# Side-chain changes in a minibinder against a RES domain protein

The surface that the binder covers on this Sphingobacteriaceae RES domain protein is a patchwork of helices, strands and loops. It mixes aliphatic and aromatic side chains with arginines, histidines and accessible backbone groups. The binder is a helical miniprotein of 77 residues.

Target sequence: MLLFRLTRKKYADDLSGTGARLNGGRWNNVGTSMVYLTSSKSLAVLEVLVHLSFDLMPEDFYMATYDVPMEETLEIEAHKLPSGWKEIPHQNCTRSIGDRFIKDAEFFLCKVPSIIINDEFNYLLNPAHPSMGKVKLVNLESFVFDARLKG

Starting binder sequence: MSEEQKEKIEELLEEFAEQNPDNAAEVKRRYEEADGDAKKFAKAAHDFFKEVIDEAAMPGVAENNNYYYMQFMRILR

The predicted pose of the binder on its target:
Amino acid sequence: MLLFRLTRKKYADDLSGTGARLNGGRWNNVGTSMVYLTSSKSLAVLEVLVHLSFDLMPEDFYMATYDVPMEETLEIEAHKLPSGWKEIPHQNCTRSIGDRFIKDAEFFLCKVPSIIINDEFNYLLNPAHPSMGKVKLVNLESFVFDARLKG
Amino acid sequence: MSEEQKEKIEELLEEFAEQNPDNAAEVKRRYEEADGDAKKFAKAAHDFFKEVIDEAAMPGVAENNNYYYMQFMRILR
């Protein structure tokens, strides 16, 4: 299946999950390596736009497309999550789920609900799982935000 | 910086440390180095969070770091 990330060119081949391990994320605590990919290019753009102020924004974005092997996937259902799972700043209820997905090491993929668009999904990839070696970067194209988005 | 701004920054640093102790410690170090100079701290904080974002330009990772960056900048306005 094709999954996406808006990233800098130098990180397009980086599937180590180091950024998430150092900084945490909605679905991982600091110390857990995690790769975050989106189900669509538009969702990848929205994830950057809603979470990142323009004065921190990198200038050299690329839309990276990955061919990810279709394997048995751990699915996290939004209606089974605690009511606070969408809070900003994010809380341990979602971070602990991702940590357990990695620690259990049963699945390569974890399908999680998007906080932004109902019924759309992001995918968490375990960088230590053997199937990570099957992931291929199949397209990398320069991306520039529409100037009207810069306010 | 006013005493009110210092109190708000220090409280925000404690909150941030609960979620990301290493990043909070670095921001706190830069806060202490600025020695009450709001412009110096604003620049040092911006430079740090810019590095964080540049290393983690992927969905979901920057979310809380950007949130705390914005809260610091609001206090310093």
């Amino acid at each position: 299946m094709l999954l996406f990330r808006l990233t800098r060119k130098k990180y397009a081949d980086d599937l180590s999950g180091t950024g998430a391990r150092l900084n945490g994320g909605r679905w991982n605590n600091v110390g857990t390596s995690m790769v975050y990919l989106t189900s669509s290019k538009s969702l990848a753009v929205l994830e950057v736009l809603v979470h990142l102020s323009f004065d921190l924004m990198p200038e050299d974005f690329y839309m990276a497309t990955y061919d990810v092997p279709m394997e048995e996937t751990l699915e996290i259902e939004a209606h089974k999550l605690p009511s606070g799972w969408k809070e900003i700043p994010h809380q341990n209820c979602t971070r602990s789920i991702g940590d357990r997905f990695i620690k259990d090491a049963e699945f390569f993929l974890c399908k999680v609900p998007s906080i932004i668009i109902n019924d759309e999904f992001n995918y968490l990839l375990n960088p230590a799982h053997p199937s990570m070696g099957k992931v291929k970067l199949v397209n990398l194209e320069s991306f520039v935000f529409d100037a009207r988005l810069k306010g | 910086m006013s005493e009110e701004q210092k109190e708000k920054i220090e409280e925000l640093l404690e909150e941030f440390a609960e979620q990301n102790p290493d990043n909070a410690a670095e921001v706190k170090r830069r806060y202490e180095e600025a020695d009450g100079d709001a412009k110096k701290f604003a620049k040092a904080a911006h430079d740090f969070f810019k590095e964080v974002i540049d290393e983690a330009a992927m969905p979901g990772v920057a979310e809380n770091n950007n949130y705390y960056y914005m809260q610091f900048m609001r206090i310093l306005r």

All structures and outcomes here are model predictions, and none has been checked by experiment. Each design is built on and compared with the parent sequence, meaning the best one so far. Changes are always in the binder, and target residues are marked as such.

## A56L

Binder A56 lies in the loop between helices 3 and 4 and has no lasting contact with the target. Engineered into the starting sequence, A56L is predicted to tighten binding.

The leucine rests against target G19. Binder E55 gains a hydrogen bond to target Y11, while binder N65 loses one to the backbone of target N23. Glycine leaves a helix surface open, and the larger side chain probably covers a spot that alanine cannot reach. A56L is carried forward.

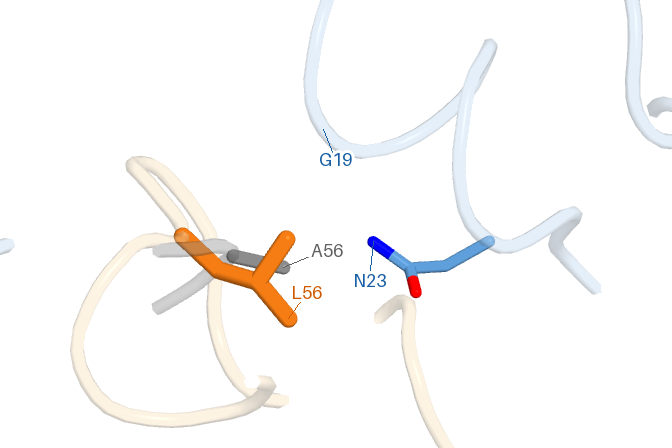
A56L near target G19 and N23, with the old side chain in gray, the new one in orange and target residues in blue. Here and below, any dashes link polar atoms that lie close in one sampled model; the description keeps to bonds found in a majority of the models.

## D37S and L56I

Binder D37 is a loop residue with no persistent target contact, and binder L56 covers target G19. The predicted outcome of D37S with L56I is a complex of about the same stability.

The serine also stays clear of the interface. The isoleucine touches target G19 and N23, and nearby hydrogen bonds rearrange. Either branched hydrophobic side chain seems able to cover this patch. The parent sequence stays as it is.

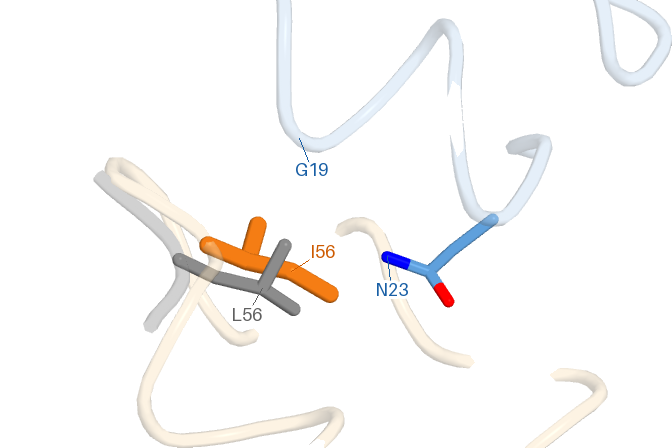
L56I beside target G19 and N23.

## E55W

Binder E55, at the end of helix 3, hydrogen-bonds to target Y11. Relative to the parent sequence, E55W is predicted to be highly detrimental to binding.

The tryptophan spreads over target Y11, T18, G19 and L22, but the hydrogen bond disappears. So do the backbone bond from binder A57 to target T7 and the contact of binder P59 with target F61. The bulky ring may displace the adjoining loop, costing more than its new packing returns. E55 stays.

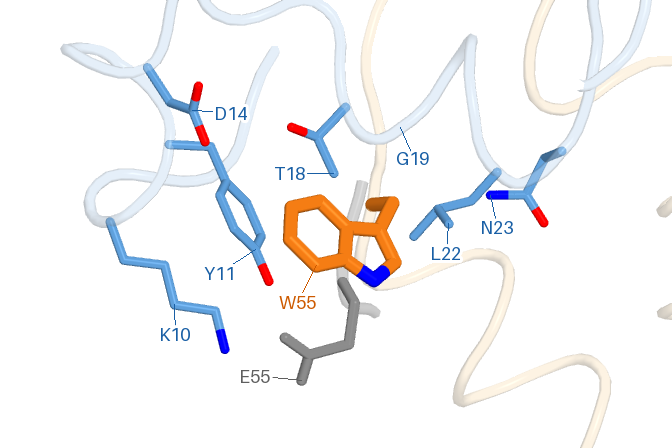
E55W among target residues including Y11, T18, G19 and L22.

## N20F

Binder N20, in the loop after helix 1, hydrogen-bonds to the backbone of target N23 and lies against target V30. If N20F were made, binding would be expected to suffer.

The phenylalanine only grazes those residues. Its ring cannot satisfy a backbone polar group, so the change apparently gives up a hydrogen bond without useful packing in return. It is dropped.

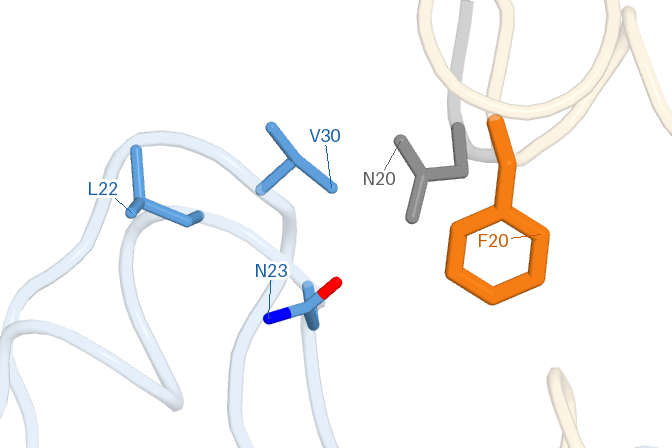
N20F with target L22, N23 and V30.

## G60L and M70H

In binder helix 4, G60 only skims target E47, H51 and L52, and M70 skims target S53. Introduced together, G60L and M70H roughly preserve predicted binding.

The leucine meets target E47, and the histidine touches and hydrogen-bonds to target S53. Binder M58 loses its own contact with target E47, so part of the gain may simply be an exchange. Neither change is kept.

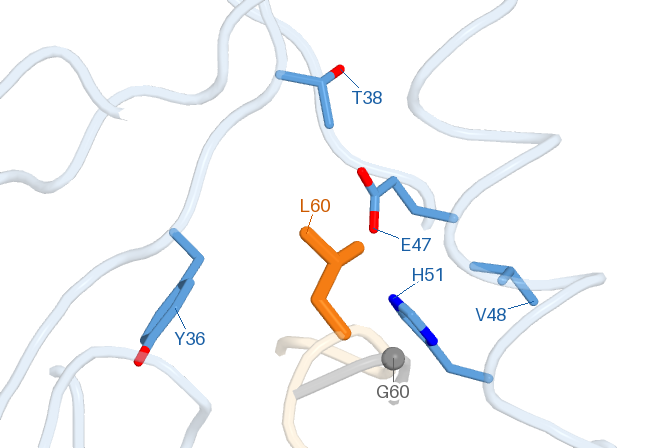
G60L with target Y36, T38, E47, V48 and H51.

## D54E

Binder D54, in helix 3, hydrogen-bonds through its backbone to target R8. The computed outcome of D54E is a less stable complex.

The glutamate retains that bond and adds contact with target P58, so the contacts do not explain the loss. A longer, more flexible acid may be costlier to hold in place. D54 remains.

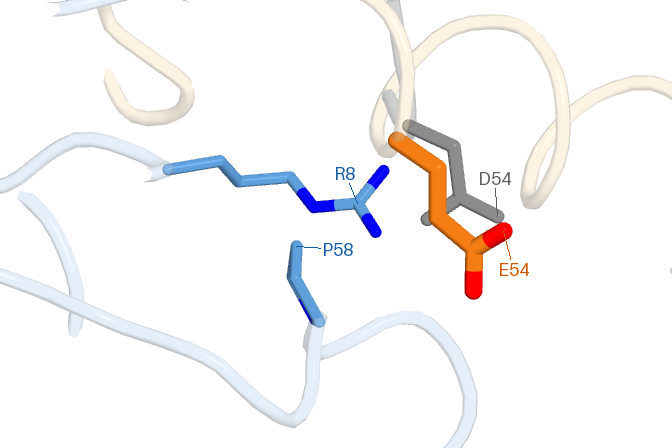
D54E beside target R8 and P58.

## N65L

Binder N65, in helix 4, now makes only glancing contact with target N23. The model suggests that N65L is neutral for binding.

The leucine settles against target N23, but hydrogen bonds are lost from binder K50 to the target M57 backbone and from binder N64 to target H90. Binder Q19 gains one to target R95. These shifts plausibly cancel, and the change is not adopted.

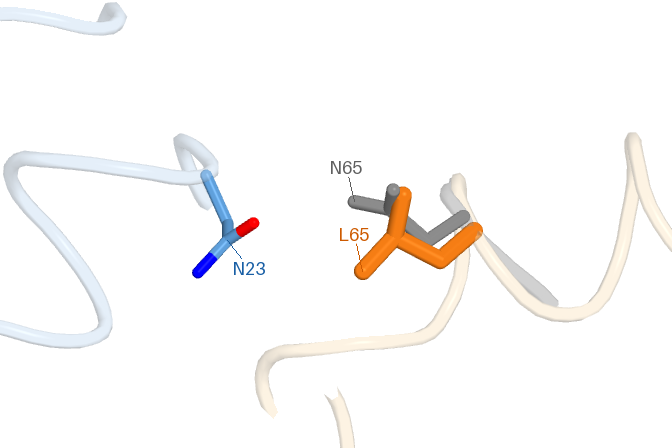
N65L next to target N23.

## Q19F and M58D

Binder Q19, in helix 1, brushes target V30, P89, H90 and R95. Binder M58, in the loop before helix 4, lies against target R5, Y36 and E47. With Q19F and M58D, binding is expected to improve.

The phenylalanine fits against target G24, H90 and R95, while the aspartate keeps only the contact with target R5. Binder N20 gains a hydrogen bond to the target L22 backbone, and binder A57 reaches target D14. Aromatic rings pair well with histidine and arginine, and an acid may suit the neighborhood of target R5, but this design cannot separate the two effects. Both changes enter the parent sequence.

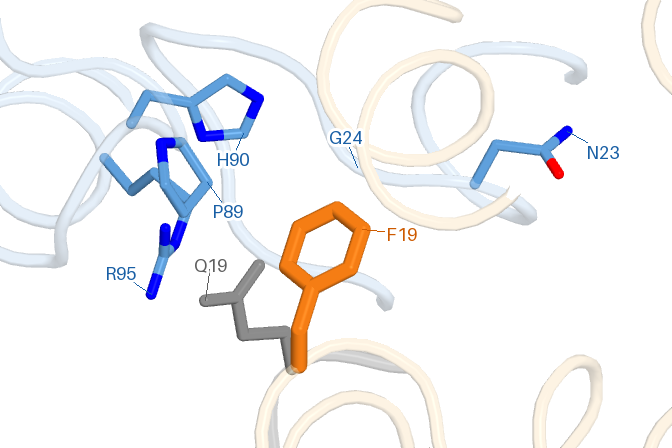
Q19F with target N23, G24, P89, H90 and R95.

## P59V

Binder P59 begins helix 4 and touches target F61. Built into the parent sequence, P59V leaves modelled binding about where it was.

The valine reaches target V48 and L52 as well as F61. Proline suits the first turn of a helix, so the extra hydrophobic contact may only offset a loss of rigidity. P59 is retained.

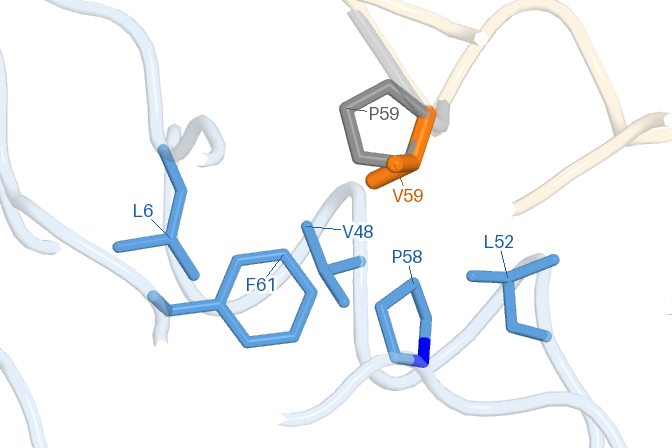
P59V among target L6, V48, L52, P58 and F61.

## N64H and N66V

Both asparagines are in binder helix 4. N64 contacts target P89 and hydrogen-bonds to target H90, while N66 lies against target H51 and L52 and hydrogen-bonds to target H51 and S53. The predicted outcome of N64H with N66V is essentially unchanged stability.

The new side chains keep the packing but lose the hydrogen bonds. Binder F19 gains contact with target N23 and V30, and binder N65 bonds to target N23, which may compensate. The lost bonds may also offer little over bonding to water. Neither change is carried forward.

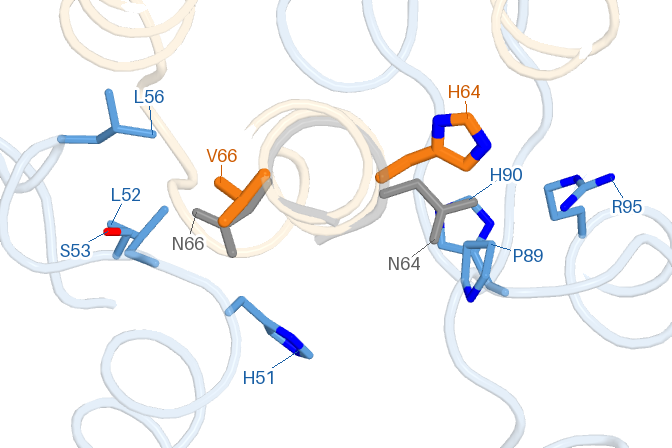
N64H and N66V with target residues including H51, L52, S53, P89 and H90.

## D54R

Binder D54 still holds target R8 through a backbone hydrogen bond. D54R is predicted to be about neutral for binding.

The bond survives, and the new arginine lies against target R8 despite their like charges. Packing may balance repulsion, and a negative charge does not appear essential here. The parent sequence is unchanged.

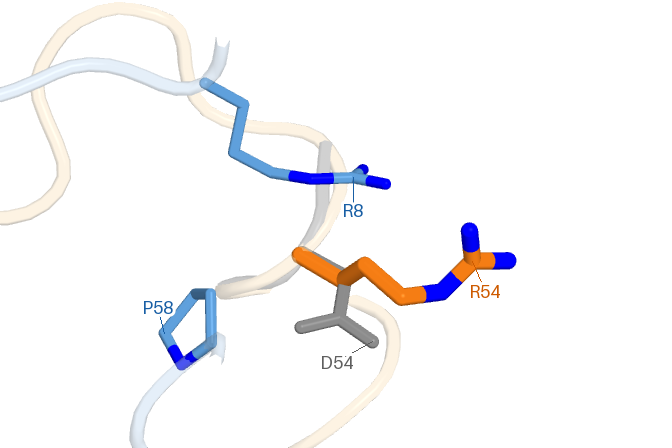
D54R near target R8 and P58.

## V52S

Binder V52, in helix 3, scarcely reaches target N23. If V52S were made, binding would be expected to stay much the same.

The serine hydrogen-bonds to target N23, as does binder N65, while binder D58 loses contact with target R5. The new bonds probably do little more than repay the cost of displacing water. V52 stays.

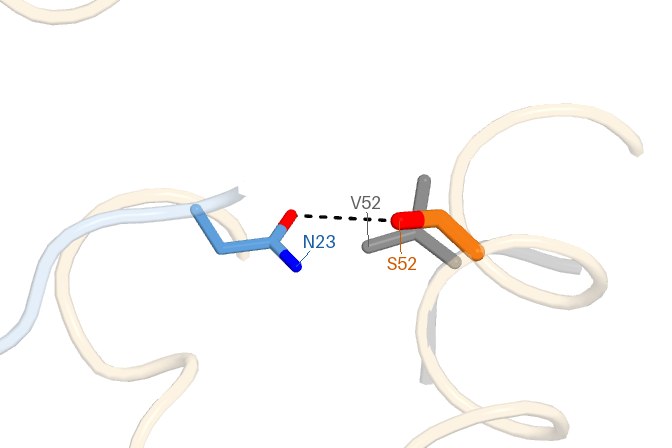
V52S beside target N23.

## N20L and D58S

Binder N20 hydrogen-bonds to the target L22 backbone and touches target V30, and binder D58 rests against target R5. Together, the loop changes N20L and D58S greatly loosen predicted binding.

The leucine touches target N23 but keeps neither of the asparagine's contacts, and the serine hardly reaches target R5 or Y36. Binder F19 also slips from target G24 and H90 toward P89. Losing the asparagine probably contributes, as in N20F, though the share due to D58S is unknown. Both changes are discarded.

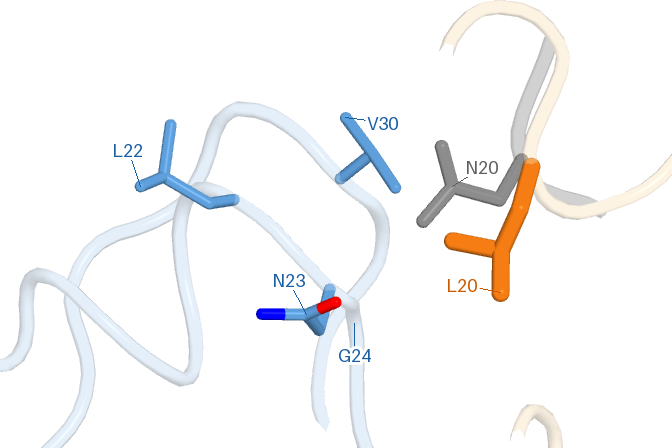
N20L with target L22, N23, G24 and V30.

## F19E

The ring of binder F19 sits against target G24, H90 and R95. In the model, F19E destabilizes the complex.

The glutamate forms a salt bridge with target R95, but the ring's packing is gone, and binder N64 loses a hydrogen bond to target H90. This single change suggests that covering the patch is worth more than pairing its charge. F19 is kept.

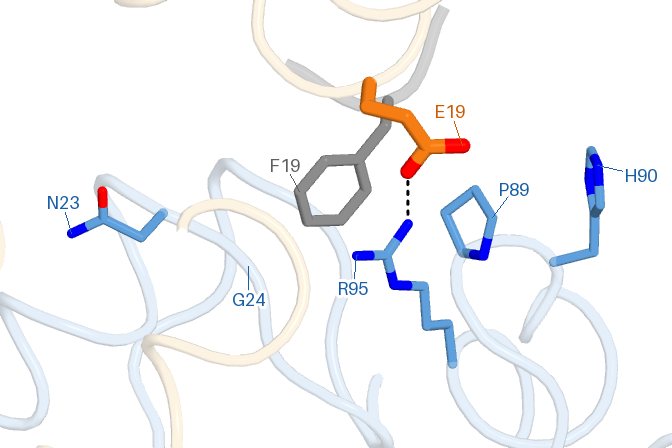
F19E with target N23, G24, P89, H90 and R95.

## F19D and A57V

Binder F19 covers target G24, H90 and R95. Binder loop residue A57 touches target Y11 and D14, and its backbone hydrogen-bonds to target R5 and T7. F19D with A57V is computed to be strongly detrimental to binding.

The aspartate trades the ring's packing for a salt bridge to target R95, as glutamate does. The valine keeps the alanine's contacts except the bond to target R5. Loss of the ring is a likely cause, and a branched residue may also strain the loop. Neither change is retained.

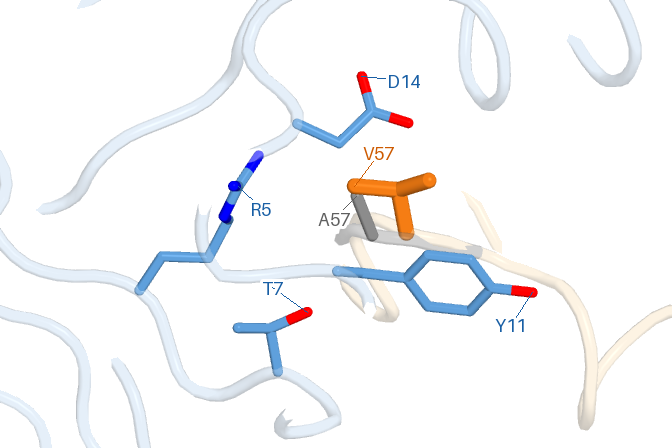
A57V with target R5, T7, Y11 and D14.

## D54N

The steady contact of binder D54 is its backbone bond to target R8. With D54N, predicted binding is largely untouched.

The asparagine keeps that bond, adds one to the target L56 backbone and meets target P58, which binder I53 no longer touches. The result again suggests that charge matters little at this position. D54 remains in the parent sequence.

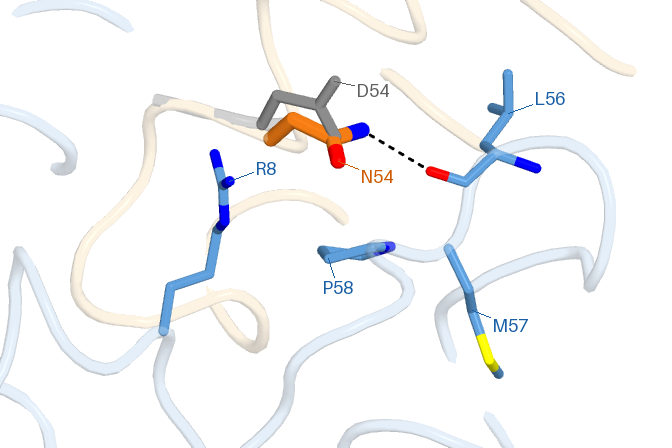
D54N near target R8, L56, M57 and P58.

## N65H

Binder N65 only brushes target N23 from helix 4. Engineered into the parent sequence, N65H tightens predicted binding.

The histidine lies against target N23. Binder N20 gains a hydrogen bond to that residue's backbone, and binder P59 reaches target P58, although binder D58 leaves target R5. Leucine also touches target N23 without benefit, albeit in an earlier parent sequence, so contact alone seems insufficient. A flat, polar ring may better suit the target's amide. N65H is carried forward.

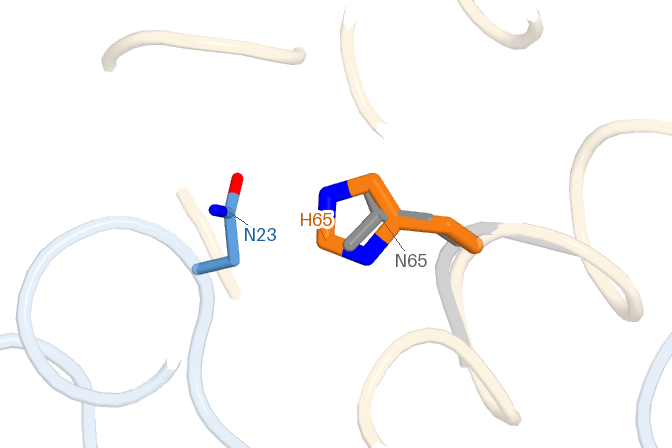
N65H next to target N23.

## E15L

Binder E15, in helix 1, has marginal contact with target P89. The modelled outcome of E15L is a complex about as stable as before.

The leucine finds no lasting partner, so the position probably lies too far toward the rim to matter. The change is not kept.

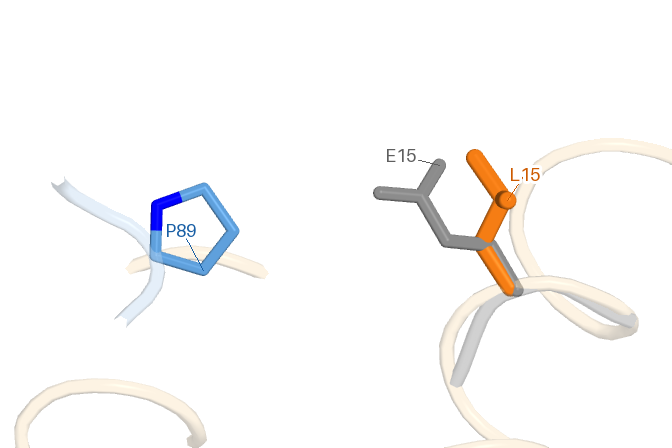
E15L with target P89.

## A57D and P59F

Binder A57 touches target Y11 and D14 and bonds through its backbone to target T7. Binder P59 rests on target P58 and F61. Relative to the parent sequence, A57D with P59F is predicted to harm binding.

The aspartate gains hydrogen bonds to the backbone of target T18 and G19 but sits close to the like charge of target D14. The phenylalanine extends its position's contacts to target L6, T7, R8 and V48. Repulsion, crowding or loss of the proline could each outweigh these gains, and the design does not distinguish them. Both changes are dropped.

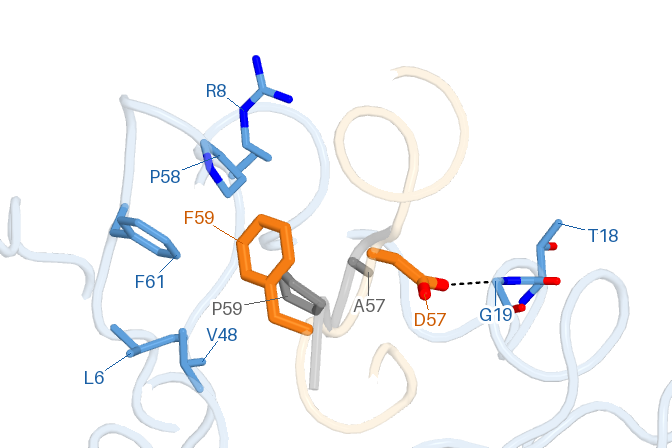
A57D and P59F with target L6, R8, T18, G19, V48, P58 and F61.

## The resulting binder

The best design carries Q19F, A56L, M58D and N65H. It is predicted to bind far better than the starting sequence, and its interface is modelled with confidence.

Final binder sequence: MSEEQKEKIEELLEEFAEFNPDNAAEVKRRYEEADGDAKKFAKAAHDFFKEVIDELADPGVAENHNYYYMQFMRILR

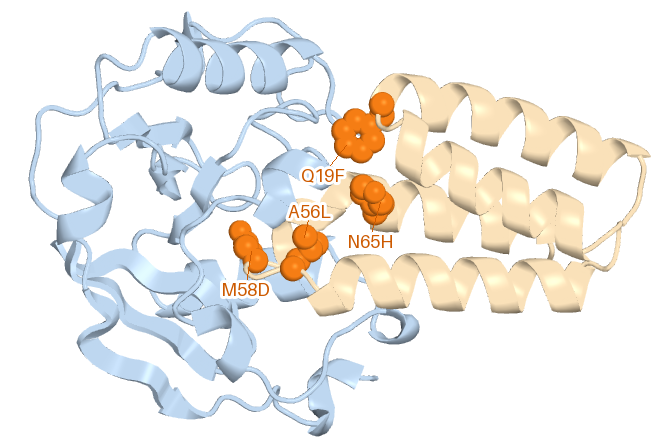
The final complex, with the target in pale blue, the binder in pale orange and side chains that differ from the start as orange spheres.

## What this target wants from a binder

The predictions favor an aromatic ring at binder position 19, against target G24, H90 and R95, and an asparagine at 20 to bond with the backbone of target L22 and N23. They also favor a branched hydrophobic residue at 56, over target G19, and histidine at 65, against target N23. Binder E55 and A57 are worth preserving for their hydrogen bonds to target Y11 and T7. The value of binder D58 by itself remains unresolved.

Binder F49, K50, I53 and Y69 surround target L56, binder V61 covers target A20 and Y36, and binder E63 forms a salt bridge with target R26. These positions are never varied, so their importance is inferred from the structure alone. Binder positions 15, 52, 60, 64, 66 and 70 tolerate the changes tried without gaining from them.

The predictions disfavor acids at 19, hydrophobic replacements at 20, glutamate at 54, tryptophan at 55, and aspartate at 57 combined with phenylalanine at 59. On this surface, added packing seems most useful where it leaves the backbone hydrogen bonds around binder positions 20 and 57 intact.